The target was cytochrome c from a Burkholderiales bacterium.

Target sequence: MRSVFLALALGSALCAAPAWGQFAKPEIAVQYRQAAMFLMANHMQRIKGELDYSKPNLDVIRASTALIDTLKTLPFEAFVEGTAEVGDSAAKPEIWTEQERFKKLAGEMQDRVAKLNDAARSGDVAAIRSAFGEAGKACKSCHDDYRRKK

Starting minibinder sequence: SLMDELKKMSEDELYEWVKKQYKKQLKKAKKYNGEDFDEDDDNLSDDDKLFIDMMYGFMSMILA

Predicted starting complex, target first:
Amino acid sequence: MRSVFLALALGSALCAAPAWGQFAKPEIAVQYRQAAMFLMANHMQRIKGELDYSKPNLDVIRASTALIDTLKTLPFEAFVEGTAEVGDSAAKPEIWTEQERFKKLAGEMQDRVAKLNDAARSGDVAAIRSAFGEAGKACKSCHDDYRRKK
Amino acid sequence: SLMDELKKMSEDELYEWVKKQYKKQLKKAKKYNGEDFDEDDDNLSDDDKLFIDMMYGFMSMILA
Repeated sequence: MRSVFLALALGSALCAAPAWGQFAKPEIAVQYRQAAMFLMANHMQRIKGELDYSKPNLDVIRASTALIDTLKTLPFEAFVEGTAEVGDSAAKPEIWTEQERFKKLAGEMQDRVAKLNDAARSGDVAAIRSAFGEAGKACKSCHDDYRRKK
Repeated sequence: SLMDELKKMSEDELYEWVKKQYKKQLKKAKKYNGEDFDEDDDNLSDDDKLFIDMMYGFMSMILA
């Protein structure tokens, strides 16, 4: 399978790679990451609301931690180069000039989200509270470094 | 709409709005627990403050 037609197909795929990854327009990438972060934030709020009760509802917590664990990678699929100033994006351009650090912080957040989900499965409320705090710190760290203020 | 109103807020106004929403939920939980809740900022724990900061960060990104 070394025909000229195969080489052209590979070249066409490389040349035809969308500038915005899987997104048809850069505005859609911005909307996608903002929507994913909104859902994660909403479910973090639901977990915190239950943890404020002396007898938290573990079913509510577990449903929310599972959803956040599923969602945790989706915002980062949509930090496509060239979208820092698209639409109402608040992303700093340093996301793309400091890619190694940005990906390290994203990975740390994702790991703490996974640990929060594991703690929820265990049913140990003290472990859930601790893991929730660590996940929250990781979210804040990325926002502090890579979000523009208005 | 609420979203439109939130988008018009300054950073300080948005932070205070987020804190206010959190205090409403915290007051509800404290009442359920049989606990008093003083709404002064001085009575917020370090974990409460961290959560408010985290939620402010999310809301600011969503609304920007």

All structures and binding outcomes described here were estimated by computation, and none was measured.

## Phenylalanine at binder position 53

With phenylalanine in place of Asp53, the binder ended up with weaker predicted binding than its parent, the starting design. The substitution exchanged a negative charge in the third helix for an aromatic ring. Neither sequence could be placed on the target with confidence, so no particular contact could account for the loss.

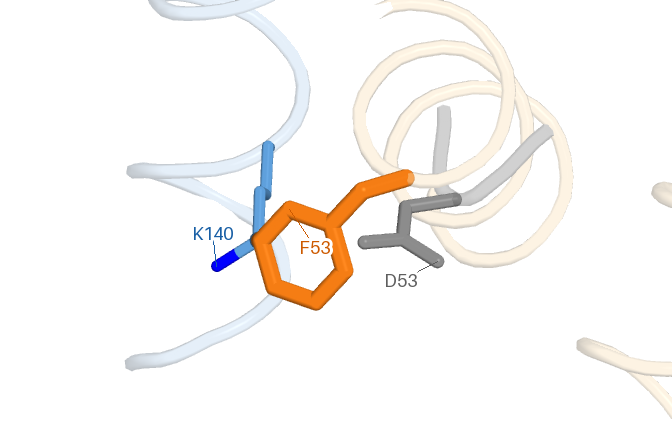
Phenylalanine in place of Asp53 is shown with target Lys140, with the old side chain gray, the new one orange and the target's residues blue. Each close-up shows one of several predicted models, with close polar atoms joined by dashes; the text counts only contacts that most of the models share.

## Phenylalanine at binder position 26

Phenylalanine in place of Leu26 moved predicted binding in neither direction to any real extent. This second-helix position stayed hydrophobic while gaining bulk, and the arrangement of the complex remained uncertain. The starting design continued as the parent.

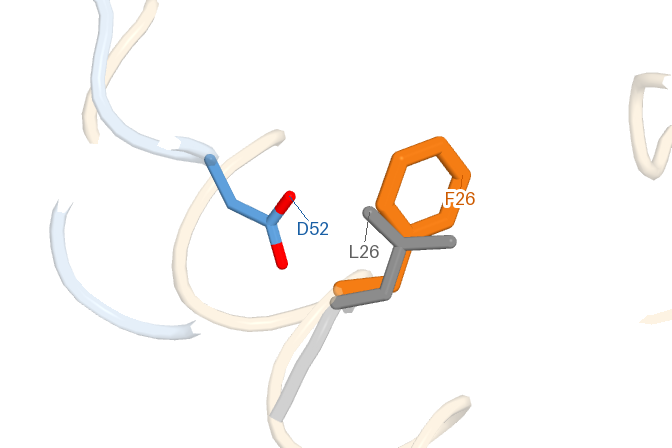
Phenylalanine in place of Leu26 is shown with target Asp52.

## Threonine at binder position 33

The form with threonine in place of Asn33 was predicted to grip the target less tightly. Threonine is shorter than asparagine and branches close to the backbone, which could matter in the second helix. Without a reliable binding geometry for either form, the cause stayed open, and the substitution was dropped.

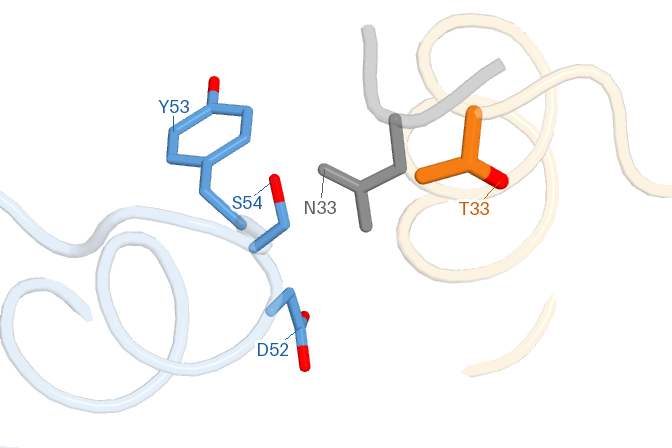
Threonine in place of Asn33 is shown with target Asp52, Tyr53 and Ser54.

## Alanine at binder position 60

The effect of alanine in place of Ser60 was a far tighter predicted hold. A well-defined complex appeared where there had been none, with Ala60 of the third helix resting against target Arg147. Alanine favors helices more than serine does and has no hydroxyl needing a partner when buried, so it may have both steadied the helix and eased its approach. This variant became the parent.

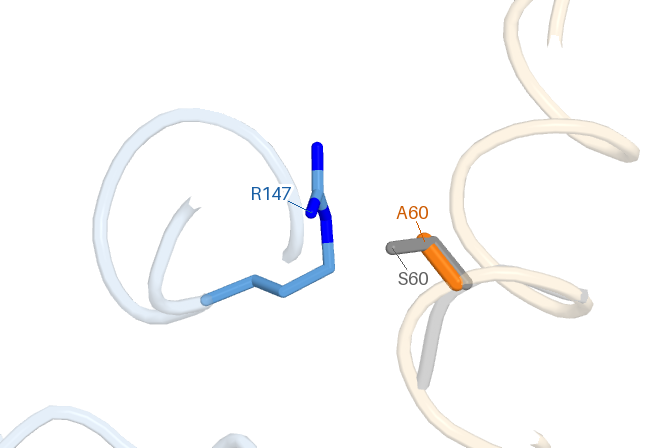
Alanine in place of Ser60 is shown with target Arg147.

## Glutamate at binder position 50

Modelled in complex with the target, the variant with glutamate in place of Leu50 appeared a far weaker binder. From the third helix, leucine had lain against target Gly133 and Lys137, whereas glutamate only grazed the lysine. The opposite charges formed no salt bridge, and whether the lost packing explained so large a drop was unclear. Leucine was kept.

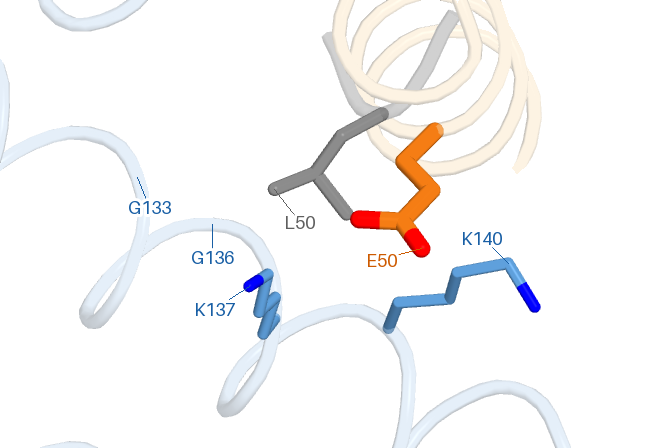
Glutamate in place of Leu50 is shown with target Gly133, Gly136, Lys137 and Lys140.

## Tyrosine at binder position 54

Tyrosine in place of Met54 brought a loss in computed affinity. The third-helix methionine had fitted against target Met44, Gly136 and Cys139. Tyrosine kept only Gly136 of these and lay along Gly133, Lys137 and Lys140, suggesting that the rigid ring could not follow the flexible methionine chain.

The whole binder shifted. Its Leu2 and Met3 found new contacts, but its Tyr22 lost a hydrogen bond and packing with target Asp52, and its Asp48 lost a salt bridge to target Lys48. The parent was retained.

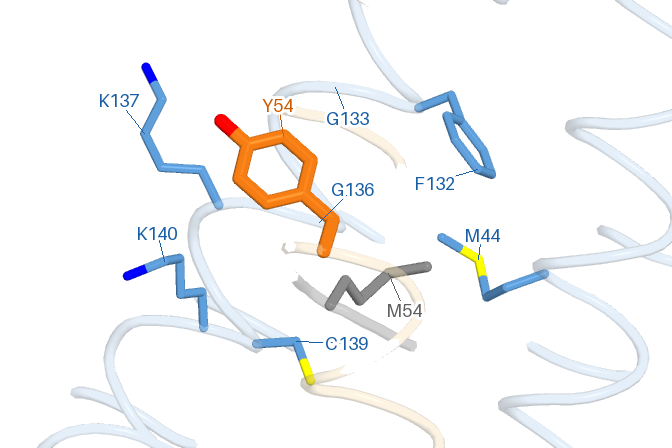
Tyrosine in place of Met54 is shown with target Met44, Gly136, Cys139 and their neighbors.

## Aspartate at binder position 11

As for aspartate in place of Glu11, the binder came out with better predicted binding. The shorter acid, in the second helix, preserved the salt bridge to target Arg147 and the hydrogen bond to the backbone of Lys150, while its packing moved from Lys149 and Lys150 to Lys150 alone.

Elsewhere, binder Lys7 gained a salt bridge to target Asp88, and binder Ile62 reached target Met37. A shorter link to the target's basic tail may have seated the binder more closely. Asp11 was carried forward.

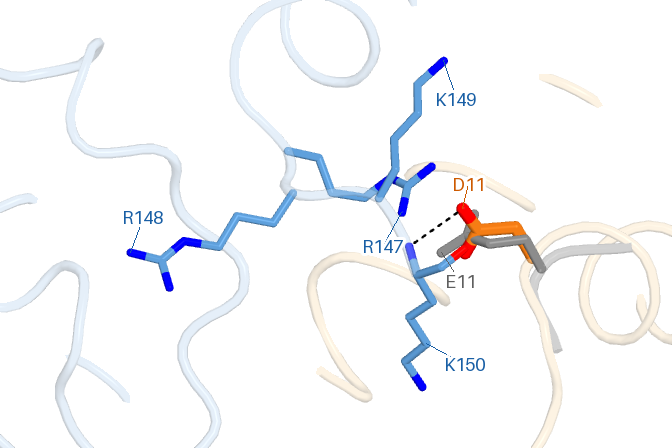
Aspartate in place of Glu11 is shown with target Arg147, Arg148, Lys149 and Lys150.

## Tyrosine at binder position 25 and aspartate at 50

Together, tyrosine in place of Gln25 and aspartate in place of Leu50 pushed predicted binding sharply downward. In the parent, Gln25 of the second helix had touched target Gly49 and hydrogen-bonded to its backbone, while Leu50 covered target Gly133 and Lys137. The variant no longer had a dependable position on the target. This pairing alone could not show which substitution was responsible, and neither was kept.

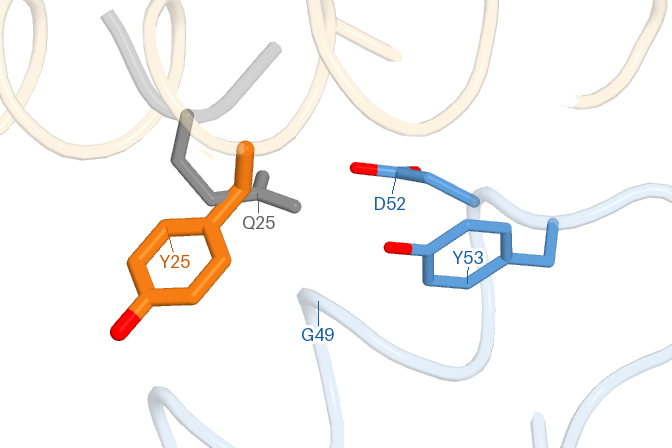
Tyrosine in place of Gln25 is shown with target Gly49, Asp52 and Tyr53.

## Leucine at binder position 54

The form with leucine in place of Met54 was expected to grip the target far less tightly. Like tyrosine, leucine missed target Met44 and Cys139, meeting Gly136, Lys137 and Lys140 instead. The binder shifted again, gaining contacts through Met3 and Lys7 but losing packing through Tyr22 and Leu50. Hydrophobicity alone seemed insufficient here, with methionine's unbranched reach the likely advantage. Met54 stayed.

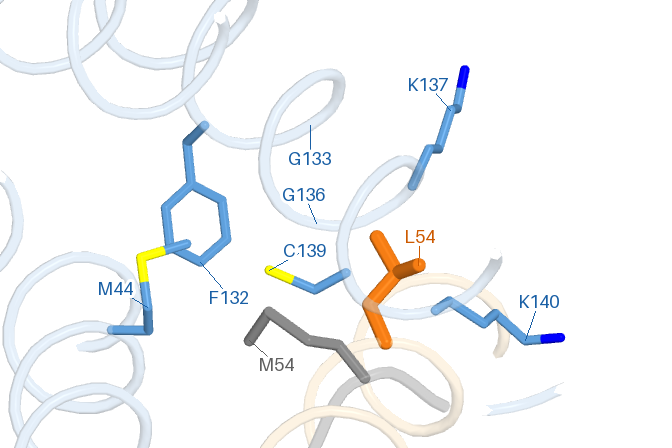
Leucine in place of Met54 is shown with target Met44, Gly136, Cys139 and their neighbors.

## Arginine at binder position 27 and tryptophan at 61

With arginine in place of Lys27 and tryptophan in place of Met61, the predicted hold was tighter. Neither basic residue at position 27, in the second helix, made lasting contact with the target. Met61, in the third, had packed against target Met37, His143 and Arg147. Tryptophan kept all three and added Phe79, Ala90, Ala91 and Tyr146.

The broad indole ring appeared to fill a largely hydrophobic and aromatic site more completely. That made it a plausible source of the gain, although neither substitution was tried alone. Both entered the new parent.

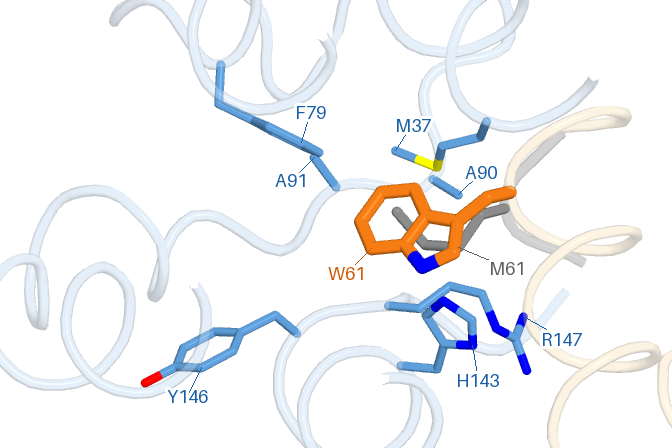
Tryptophan in place of Met61 is shown with target Met37, Phe79, Ala90, Ala91, His143, Tyr146 and Arg147.

## Glycine at binder position 33 and phenylalanine at 54

In the modelled complex, the variant with glycine in place of Asn33 and phenylalanine in place of Met54 seemed a much weaker binder. Asn33 had packed against target Tyr53 and Ser54 and hydrogen-bonded to Ser54 and the Asp52 backbone. Glycine maintained none of this. Phenylalanine kept target Met44 and Gly136 but exchanged Cys139 for Phe132. Either the lost polar anchor or the altered packing could have contributed, and both substitutions were discarded.

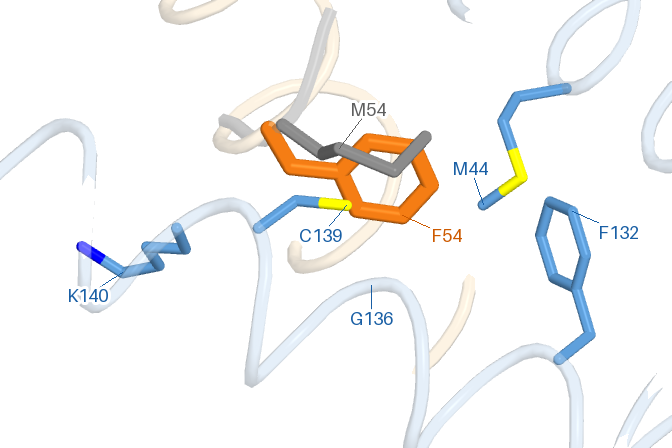
Phenylalanine in place of Met54 is shown with target Met44, Phe132, Gly136, Cys139 and Lys140.

## Methionine at binder position 62

Methionine in place of Ile62 registered a loss in predicted affinity. Near the end of the third helix, isoleucine had touched both target Met37 and Phe38, but methionine reached only Phe38. A compact, branched side chain apparently spanned the pair better than a long, flexible one, and isoleucine was retained.

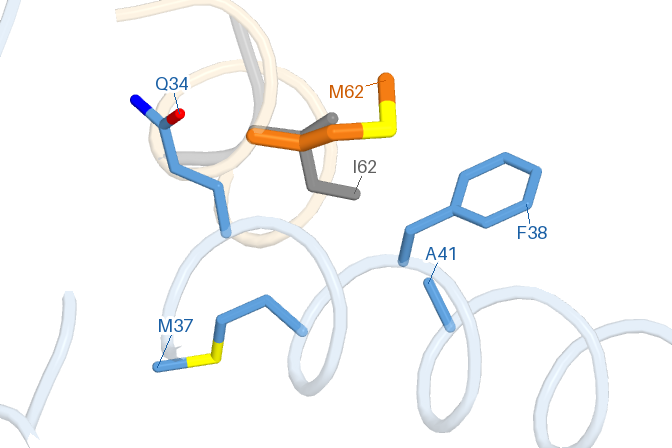
Methionine in place of Ile62 is shown with target Gln34, Met37, Phe38 and Ala41.

## Tryptophan at binder position 25

Given tryptophan in place of Gln25, the binder ended up with far worse predicted binding. The ring lay against target Gln45, giving up glutamine's packing and backbone hydrogen bond at Gly49. Binder Asp11 and Trp61 also lost touch with target Lys149 and Ala90, respectively. The close approach to Gly49 seemed to suit a slim polar side chain, consistent with the earlier variant containing Tyr25. The parent was unchanged.

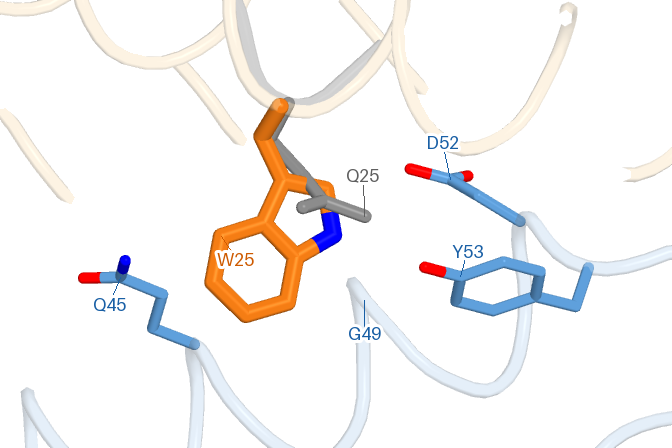
Tryptophan in place of Gln25 is shown with target Gln45, Gly49, Asp52 and Tyr53.

## Histidine at binder position 51

Histidine in place of Phe51 sent computed binding downward. The third-helix phenylalanine had packed against target Gln45, Lys48 and Phe132. Histidine kept the first two and added a hydrogen bond to Gln45, but lost Phe132. An exposed hydrogen bond competes with water, and this one probably did not repay the lost aromatic contact. Phe51 was kept.

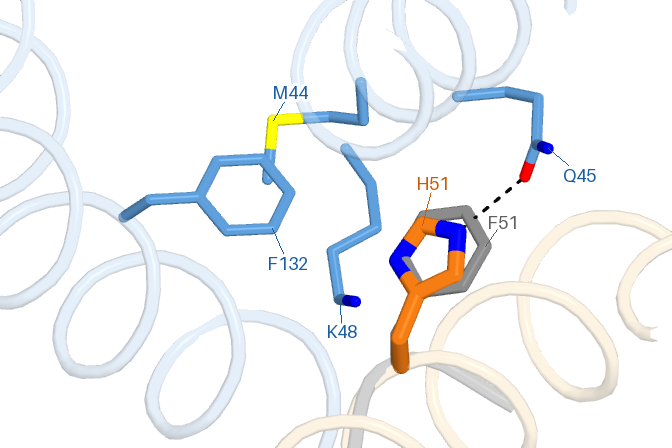
Histidine in place of Phe51 is shown with target Met44, Gln45, Lys48 and Phe132.

## Aspartate at binder position 50

The form with aspartate in place of Leu50 was predicted to grip about as tightly as the parent, which was retained. Aspartate left target Gly133 and only brushed Lys137, so leucine's packing appeared dispensable in this background. Glutamate had lost the same contacts at great cost in an earlier parent, a difference the contacts did not explain. The result also pointed to Tyr25 as the likelier liability in the earlier pairing with Asp50, though the parent had since changed.

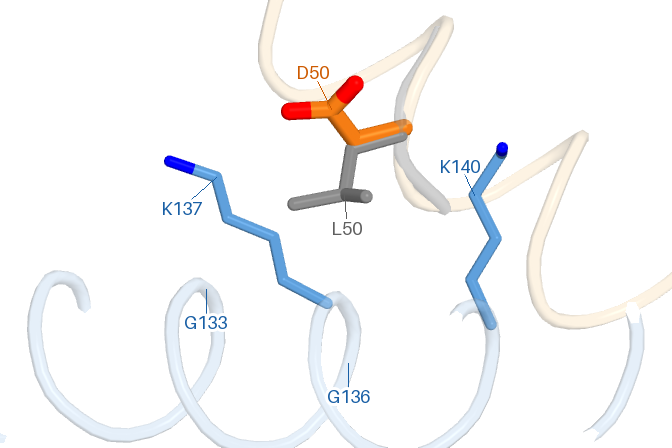
Aspartate in place of Leu50 is shown with target Gly133, Gly136, Lys137 and Lys140.

## Phenylalanine at binder position 50

The effect of phenylalanine in place of Leu50 was a far looser predicted hold. The ring kept target Lys137 but moved from Gly133 to Gly136 and Lys140, while binder Phe58 lost contact with target Met40. Since the small aspartate had been tolerated, the added bulk may have disturbed the seating of the third helix. The substitution was dropped.

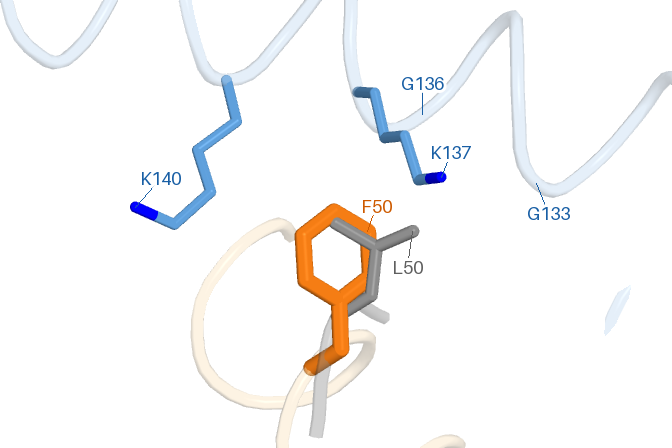
Phenylalanine in place of Leu50 is shown with target Gly133, Gly136, Lys137 and Lys140.

## Isoleucine at binder position 56

Modelled with the target, the variant with isoleucine in place of Tyr56 appeared a weaker binder. Tyrosine had reached from the third helix to hydrogen-bond with target Arg147. Isoleucine, shorter and nonpolar, made no consistent target contact. A new hydrogen bond between binder Trp61 and target His143 apparently did not compensate, and Tyr56 remained.

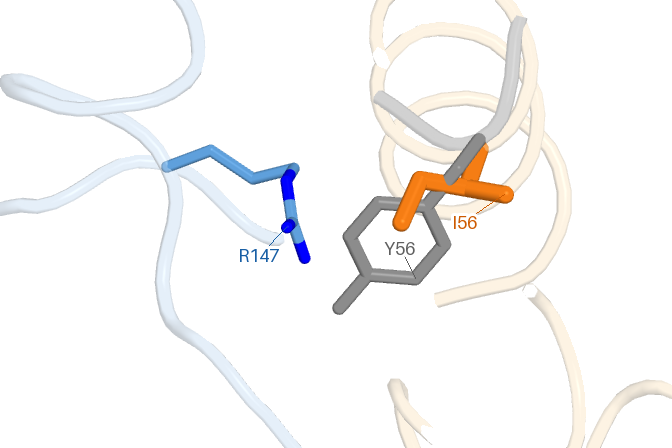
Isoleucine in place of Tyr56 is shown with target Arg147.

## Glutamine at binder position 64

Glutamine in place of Ala64 gave essentially no change in computed affinity. This last residue, just beyond the third helix, had formed a backbone-to-backbone hydrogen bond with target Ala90. Glutamine instead packed against Ser89 and Ala90 in the same target loop. The exchange seemed roughly even, and the parent kept its alanine.

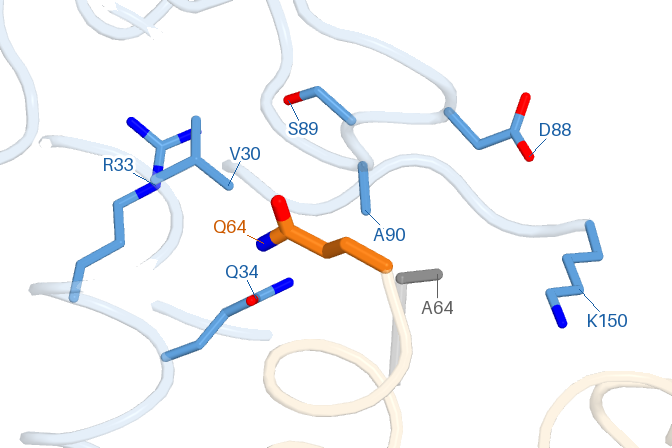
Glutamine in place of Ala64 is shown with target Asp88, Ser89, Ala90 and nearby residues.

## Lysine at binder position 63

With lysine in place of Leu63, the binder ended up far worse in predicted binding. At the end of the third helix, leucine had only skimmed target Asp88. Lysine grazed Gln34, Asp88, Ser89, Ala90 and Lys150 without forming a salt bridge. Binder Met3 and Phe58 gained contacts, but Leu50 lost target Gly133 and Trp61 lost target Ala90. Leucine may have supported the binder's own fold, though the contacts left the size of the loss unexplained. Lysine was not adopted.

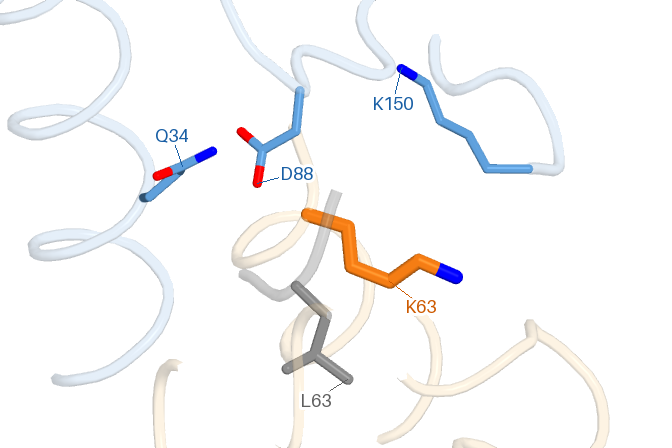
Lysine in place of Leu63 is shown with target Gln34, Asp88 and Lys150.

## The resulting design

The best design overall carried Asp11, Arg27, Ala60 and Trp61. It formed a confidently modelled interface and was predicted to bind far better than the starting design.

Final sequence: SLMDELKKMSDDELYEWVKKQYKKQLRKAKKYNGEDFDEDDDNLSDDDKLFIDMMYGFMAWILA

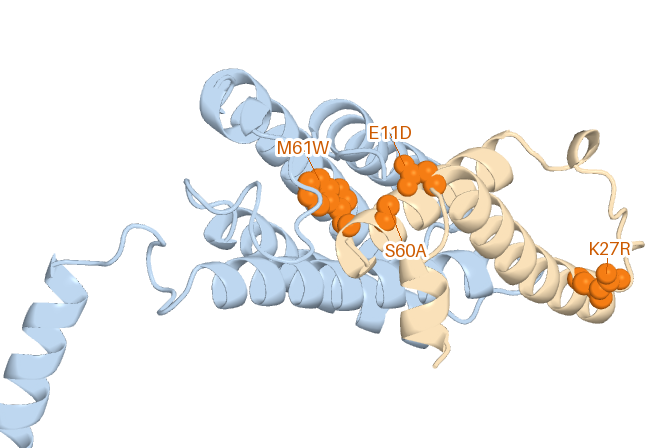
The final complex is shown with the target pale blue, the binder pale orange and the side chains that differ from the start as orange spheres.

## What the target asked of a binder

The predictions favored a closely fitted hydrophobic face on the binder's third helix. It needed an aromatic ring at 51 against target Phe132, flexible methionine at 54 reaching Met44 and Cys139, small alanine at 60 beside Arg147, and branched isoleucine at 62 across Met37 and Phe38. Tryptophan at 61, introduced together with Arg27, filled the site around target Phe79, His143 and Tyr146. Binder Met55 and Phe58 completed this face but were never varied.

Around that core, the models favored polar groups of the appropriate reach. Binder Asp11 and Tyr56 engaged target Arg147, Gln25 bonded to the Gly49 backbone, and Asn33 held the segment from Asp52 to Ser54. Salt bridges joined binder Lys7 to target Asp88 and binder Asp48 to target Lys48.

The predictions argued against large rings at binder positions 25, 50 and 54, leucine at 54, glutamate at 50 and lysine at 63, and against giving up the aromatic packing at 51 or the hydrogen bond at 56. Aspartate at 50 and glutamine at 64 were tolerated. Added bulk or a nearby opposite charge was not enough by itself, and the favored side chains were generally those that fitted while preserving the surrounding contacts.